Engineer: Which surface of the Lactococcus phage head closure protein does this minibinder cover?

The target sequence: MWDEEITLLSSSGFTEDELGQQIPTTTAIIVLGYEKPMNRAEFYQAGQSGIEVAYTLVIHPFEYNGEQNLIYQGQRLSVVRHYKVNNEILELVCRLKVGDTNGQ

The starting binder: SRAELRELEARLAELKPINQRILPLFRSTLLAILNVRRNEPDPKLAARQLAELREDLEFIRPQVKEVYTEHQALKALKAEVEAEIADAENQ

Analyst: It covers a patch of strands, loops and helix. The target offers hydrophobic surface at Ile30, Val31, Leu32, Pro61 and Phe62, acidic groups at Asp3, Glu5, Glu63 and Glu88, and hydrogen-bonding partners at His60 and Asn87. Two binder helices meet this patch. All structures and effects here are predicted, and none comes from measurement. Each mutant is compared with the working design, the best one so far.

Engineer: Might the L34V mutant be expected to bind more poorly?

Analyst: No, it is predicted to bind better and becomes the working design. On the binder's first helix, valine rests against the target's Glu5 and Ile30 as leucine did, while binder Tyr68 gains a hydrogen bond to target Lys84. A compact, beta-branched side chain may fit these strands better.

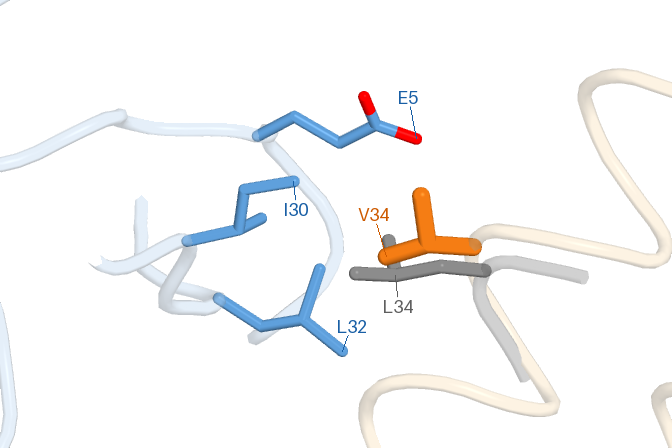
L34V near target Glu5, Ile30 and Leu32, with the old side chain gray, the new one orange and target residues blue. The close-ups each come from a single predicted structure, whose polar contacts are dashed; only those that persist from model to model count as bonds in the text.

Engineer: Can Y68R out-bind the working design?

Analyst: No, it is predicted to fall far short. Tyr68, on the binder's second helix, lies against the target's Pro61, Phe62 and Asn87 and hydrogen-bonds to Lys84. With arginine, no reliable binding pose emerges. A flexible, charged chain is probably a poor replacement for the ring.

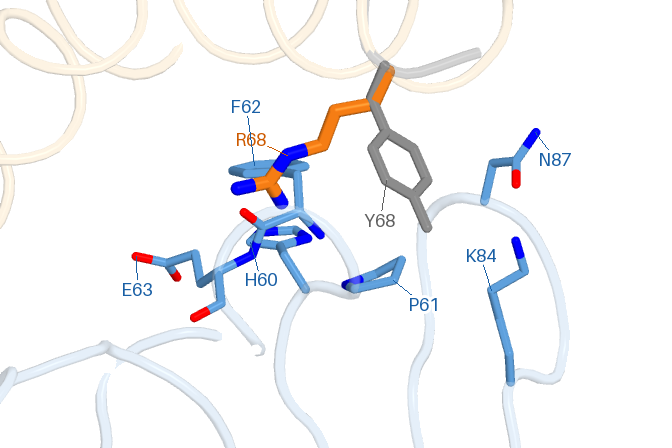
Y68R overlaid on the earlier pose, near target Pro61, Phe62, Lys84 and Asn87.

Engineer: Does L30V impair binding?

Analyst: No, it improves predicted binding and is carried forward. Both side chains sit on the target's Val31 and Leu32. The shorter valine may let the first helix settle more comfortably, though the unchanged partners do not explain the gain.

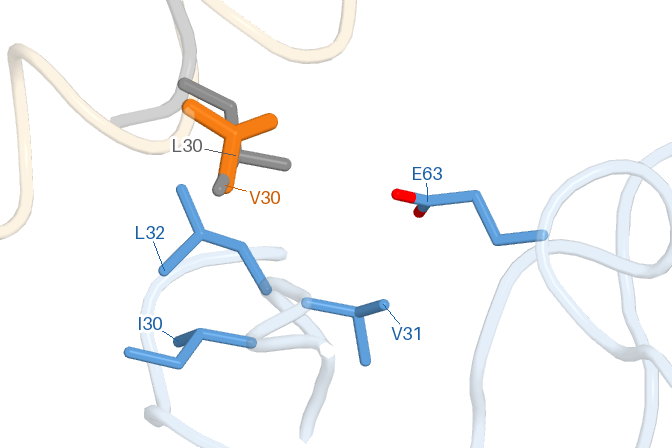
L30V beside target Ile30, Val31, Leu32 and Glu63.

Engineer: Might R37N be expected to weaken binding?

Analyst: Yes, much poorer binding is expected. Arg37, on the binder's first helix, hydrogen-bonds to the backbone of target Asp3 and forms a salt bridge with Glu5. The mutant cannot be placed with confidence. Asparagine is neutral and probably too short to span those partners.

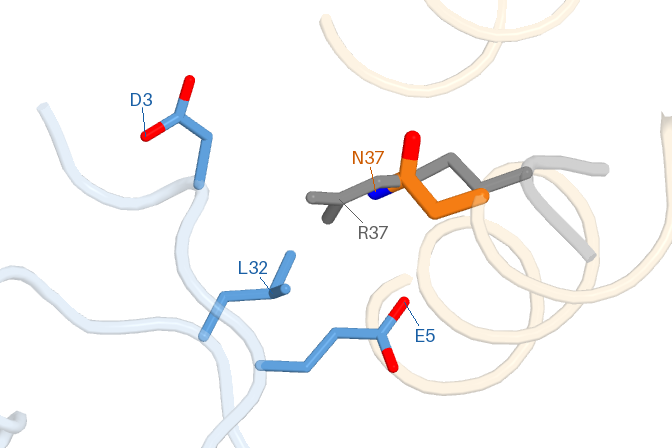
R37N overlaid on the earlier pose, near target Asp3, Glu5 and Leu32.

Engineer: Can V64Y bind better than the working design?

Analyst: No, its predicted binding is far worse. Tyrosine on the second helix still touches target Phe62, as valine did, but binder Gln72 loses its hydrogen bond to target Lys84. The extra bulk may displace the helix.

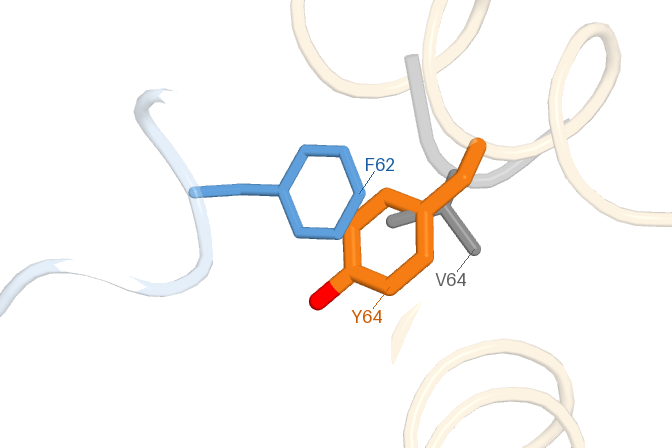
V64Y beside target Phe62.

Engineer: Does Y68A impair binding?

Analyst: Yes, predicted binding is impaired. Where tyrosine covered the target's Pro61, Phe62 and Asn87, alanine only grazes Phe62, and binder Thr69 loses its hydrogen bond to Asn87. The ring seems both to supply packing and to steady its neighbor.

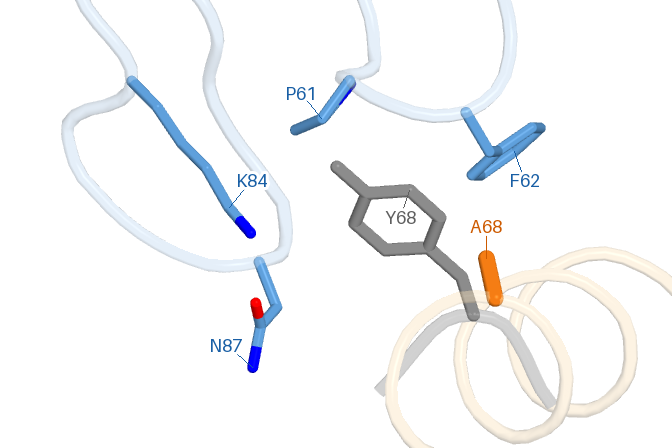
Y68A near target Pro61, Phe62, Lys84 and Asn87.

Engineer: Might the R37K mutant bind more poorly?

Analyst: Yes, far poorer binding is expected. Arginine held the target's Asp3 backbone and Glu5 side chain, whereas the lysine mutant finds no dependable pose. Lysine keeps the charge, so in this design arginine's reach or its several hydrogen-bond donors may matter.

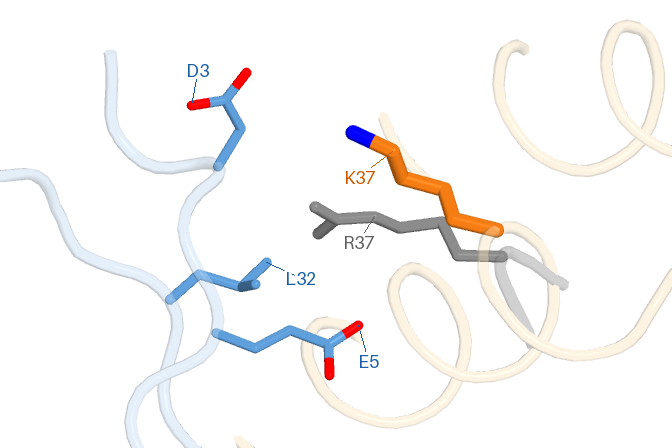
R37K overlaid on the earlier pose, near target Asp3, Glu5 and Leu32.

Engineer: Can R27H out-bind the working design?

Analyst: No, it falls far short in the predictions. From the first helix, binder Arg27 hydrogen-bonds to the backbone of target Ile30 and pairs with Glu63. Histidine leaves the binder's placement uncertain. Being shorter and mostly neutral, it probably cannot do both jobs.

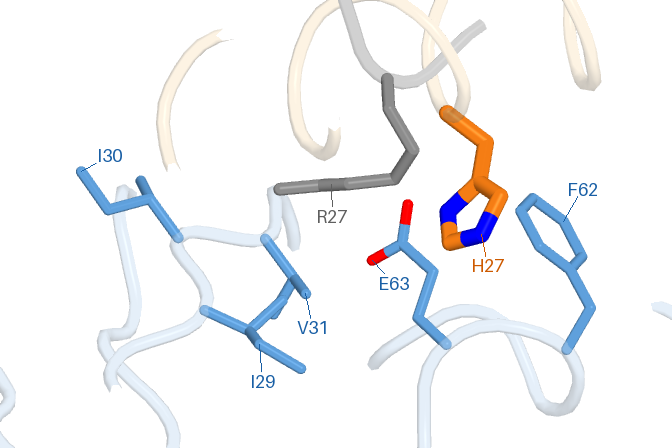
R27H near target Ile30, Val31, Phe62 and Glu63.

Engineer: Does Y68N harm binding?

Analyst: Yes, computed binding suffers greatly. Asparagine keeps contact with target Phe62 but gives up Pro61 and Asn87, and a new contact between binder Leu23 and Phe62 does not compensate. A small polar amide may be ill suited to this largely hydrophobic spot.

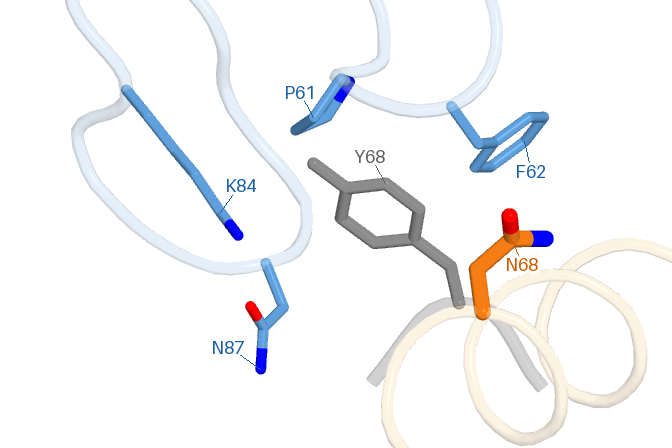
Y68N near target Pro61, Phe62, Lys84 and Asn87.

Engineer: Might R38Y be expected to reduce binding?

Analyst: Yes, a large reduction is expected. Arg38, on the binder's first helix, forms a salt bridge with target Glu5, and with tyrosine no convincing complex is predicted. Losing a positive charge beside that acid is the likely cause.

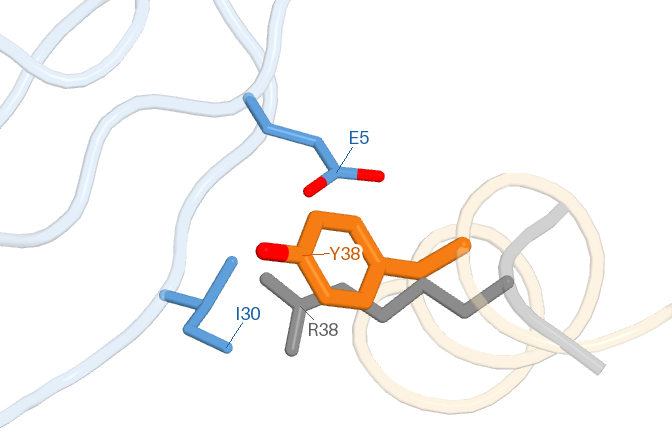
R38Y overlaid on the earlier pose, near target Glu5 and Ile30.

Engineer: Can D87A out-bind the working design?

Analyst: No, the prediction is a tie, so it is not kept. Neither aspartate nor alanine at this position on the binder's second helix makes lasting contact with the target, which fits the lack of effect.

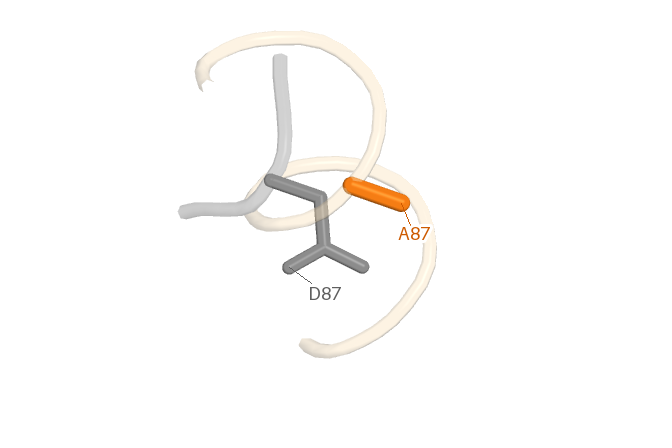
D87A, with no target residue close enough to be drawn.

Engineer: Does V34I impair binding?

Analyst: No, predicted binding is left intact, and valine stays. Isoleucine meets the same target residues, Glu5 and Ile30. Both side chains branch at the beta carbon, unlike leucine, suggesting that shape matters more than size here.

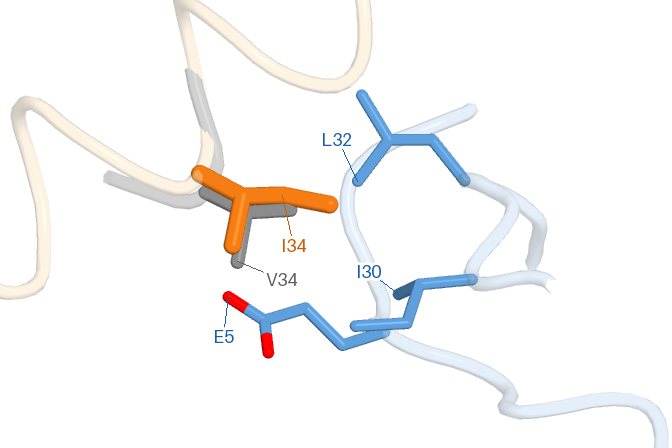
V34I beside target Glu5, Ile30 and Leu32.

Engineer: Might the L57M mutant bind more poorly?

Analyst: No, similar binding is expected, and leucine stays. Either residue on the second helix only brushes target Leu32, so this hydrophobic exchange probably has little to gain or lose.

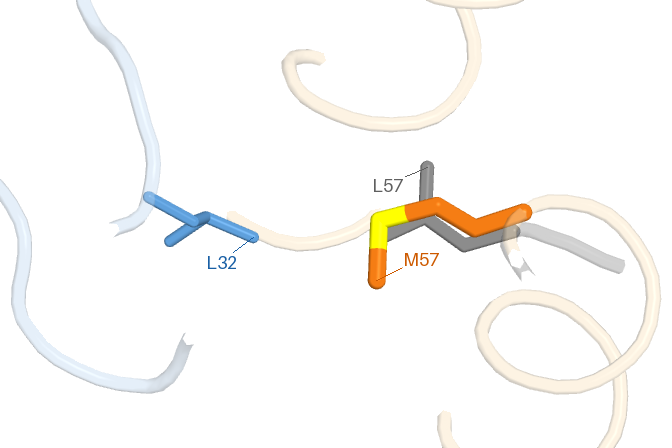
L57M near target Leu32.

Engineer: Can K65V out-bind the working design?

Analyst: Yes, it is predicted to, and the substitution is kept. Lysine on the second helix lay against target Glu88 and formed a salt bridge with it. Valine retains only the packing, while binder Thr69 gains packing against target Asn87. Exposed salt bridges often contribute little, and a less flexible side chain may seat better against this loop.

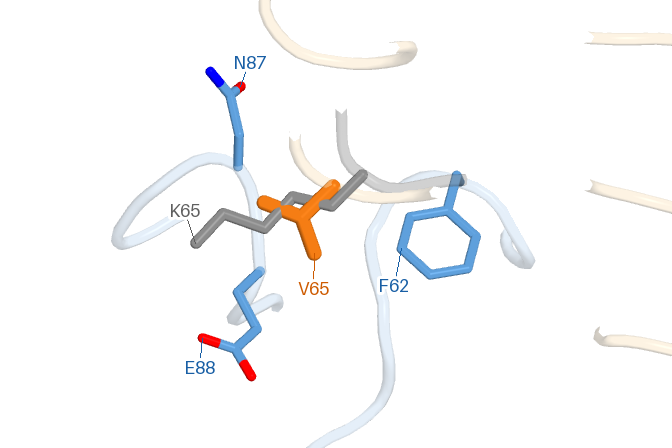
K65V near target Phe62, Asn87 and Glu88.

Engineer: Does R61I impair binding?

Analyst: Yes, predicted binding is severely impaired. Arg61, on the binder's second helix, lies against the target's Trp2 and His60 and hydrogen-bonds to His60. The mutant has no trustworthy pose, perhaps because isoleucine offers neither the reach nor a side-chain donor.

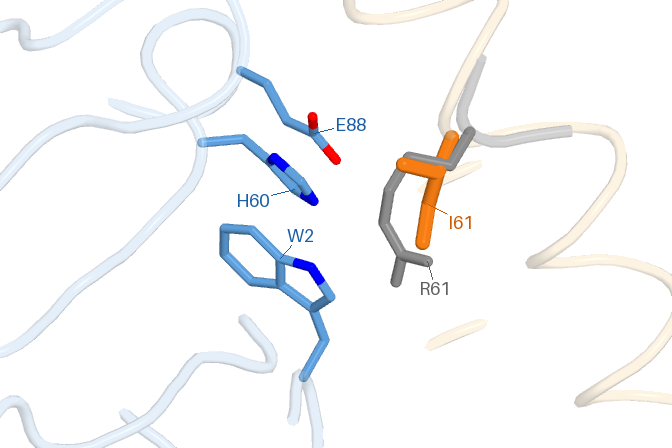
R61I overlaid on the earlier pose, near target Trp2, His60 and Glu88.

Engineer: Might R61L be expected to weaken binding?

Analyst: Yes, much weaker binding is expected. Arginine's hold on target Trp2 and His60 again gives way to an uncertain placement. Leucine suits helices well, so the lost arginine interactions are a likelier cause than helix strain.

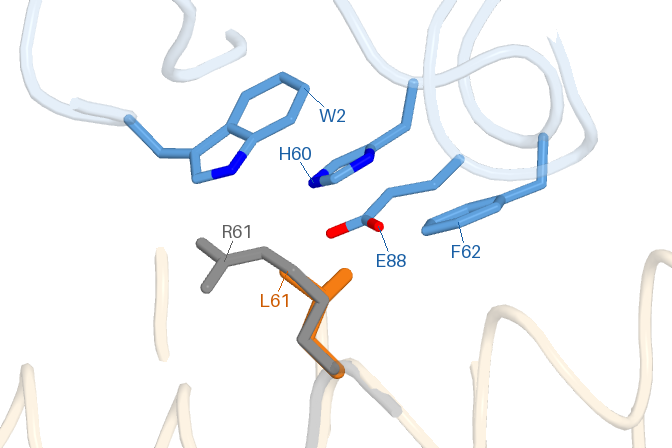
R61L overlaid on the earlier pose, near target Trp2, His60, Phe62 and Glu88.

Engineer: Can F26H bind better than the working design?

Analyst: No, they tie in the predictions, and phenylalanine stays. On the first helix it touches the target's His60, Phe62 and Glu63, while histidine touches only Phe62. A ring against Phe62 may be enough here.

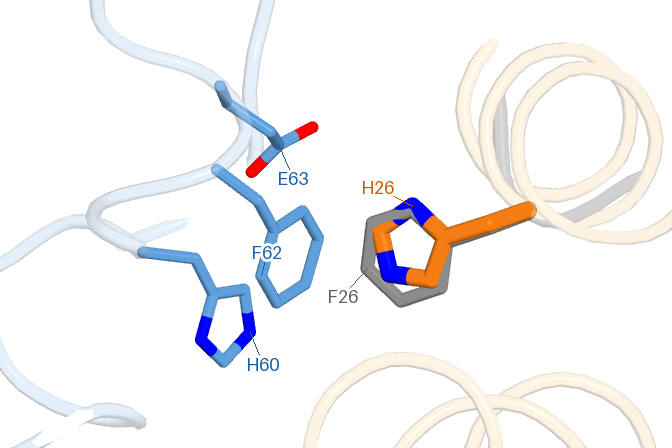
F26H beside target His60, Phe62 and Glu63.

Engineer: Does R37K impair binding of the present working design?

Analyst: No, this time predicted binding is left intact, though arginine stays. Lysine keeps the backbone hydrogen bond and the salt bridge that arginine now makes with target Asp3, but loses the packing there and the bridge to Glu5. Binder Gln72 also loses its bond to target Lys84. Only K65V separates this mutant from the earlier R37K, so a better-seated second helix may make lysine tolerable.

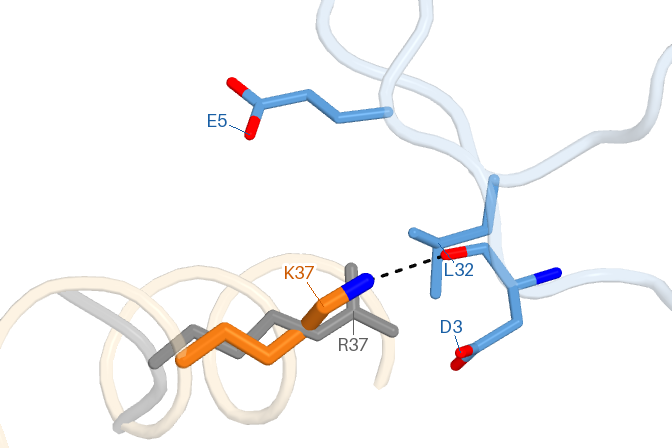
R37K near target Asp3, Glu5 and Leu32.

Engineer: Which design ranks best overall?

Analyst: The one carrying L30V, L34V and K65V. It is predicted to bind far better than the start, with a confidently modelled interface.

Its sequence: SRAELRELEARLAELKPINQRILPLFRSTVLAIVNVRRNEPDPKLAARQLAELREDLEFIRPQVVEVYTEHQALKALKAEVEAEIADAENQ

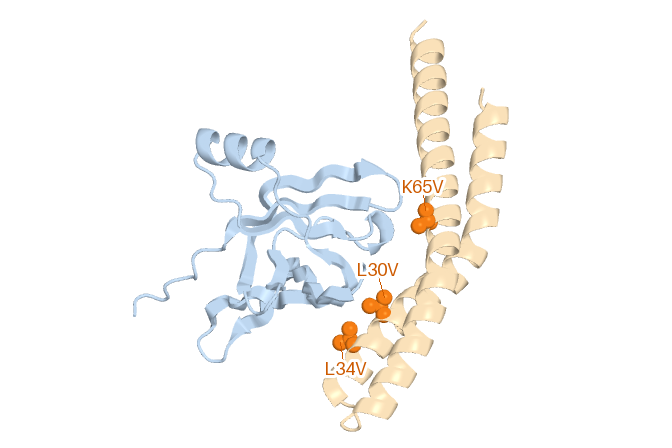
The final complex, with the target pale blue, the binder pale orange and the L30V, L34V and K65V side chains as orange spheres.

Engineer: What does this target want from a binder?

Analyst: The predictions favor compact hydrophobic packing flanked by long, positive side chains. On the binder's first helix, that means valine at 30 against target Val31 and Leu32, and valine or isoleucine at 34 against target Glu5 and Ile30. Around these, binder Arg27 reaches target Glu63 and the Ile30 backbone, while binder Arg37 and Arg38 serve the acidic patch of Asp3 and Glu5. Position 26 accepts phenylalanine or histidine against target Phe62.

On the second helix, they favor arginine at 61 against target Trp2 and His60, valine at 64 against Phe62, valine at 65 against Glu88, and tyrosine at 68 across Pro61, Phe62 and Asn87. Binder Thr69 and Gln72 add hydrogen bonds to target Asn87 and Lys84.

They disfavor trading those four arginines for neutral residues, putting a bulky ring at 64, or replacing the ring at 68 with a small or charged side chain. Lysine at 37 is tolerated only alongside K65V, so arginine is the safer choice.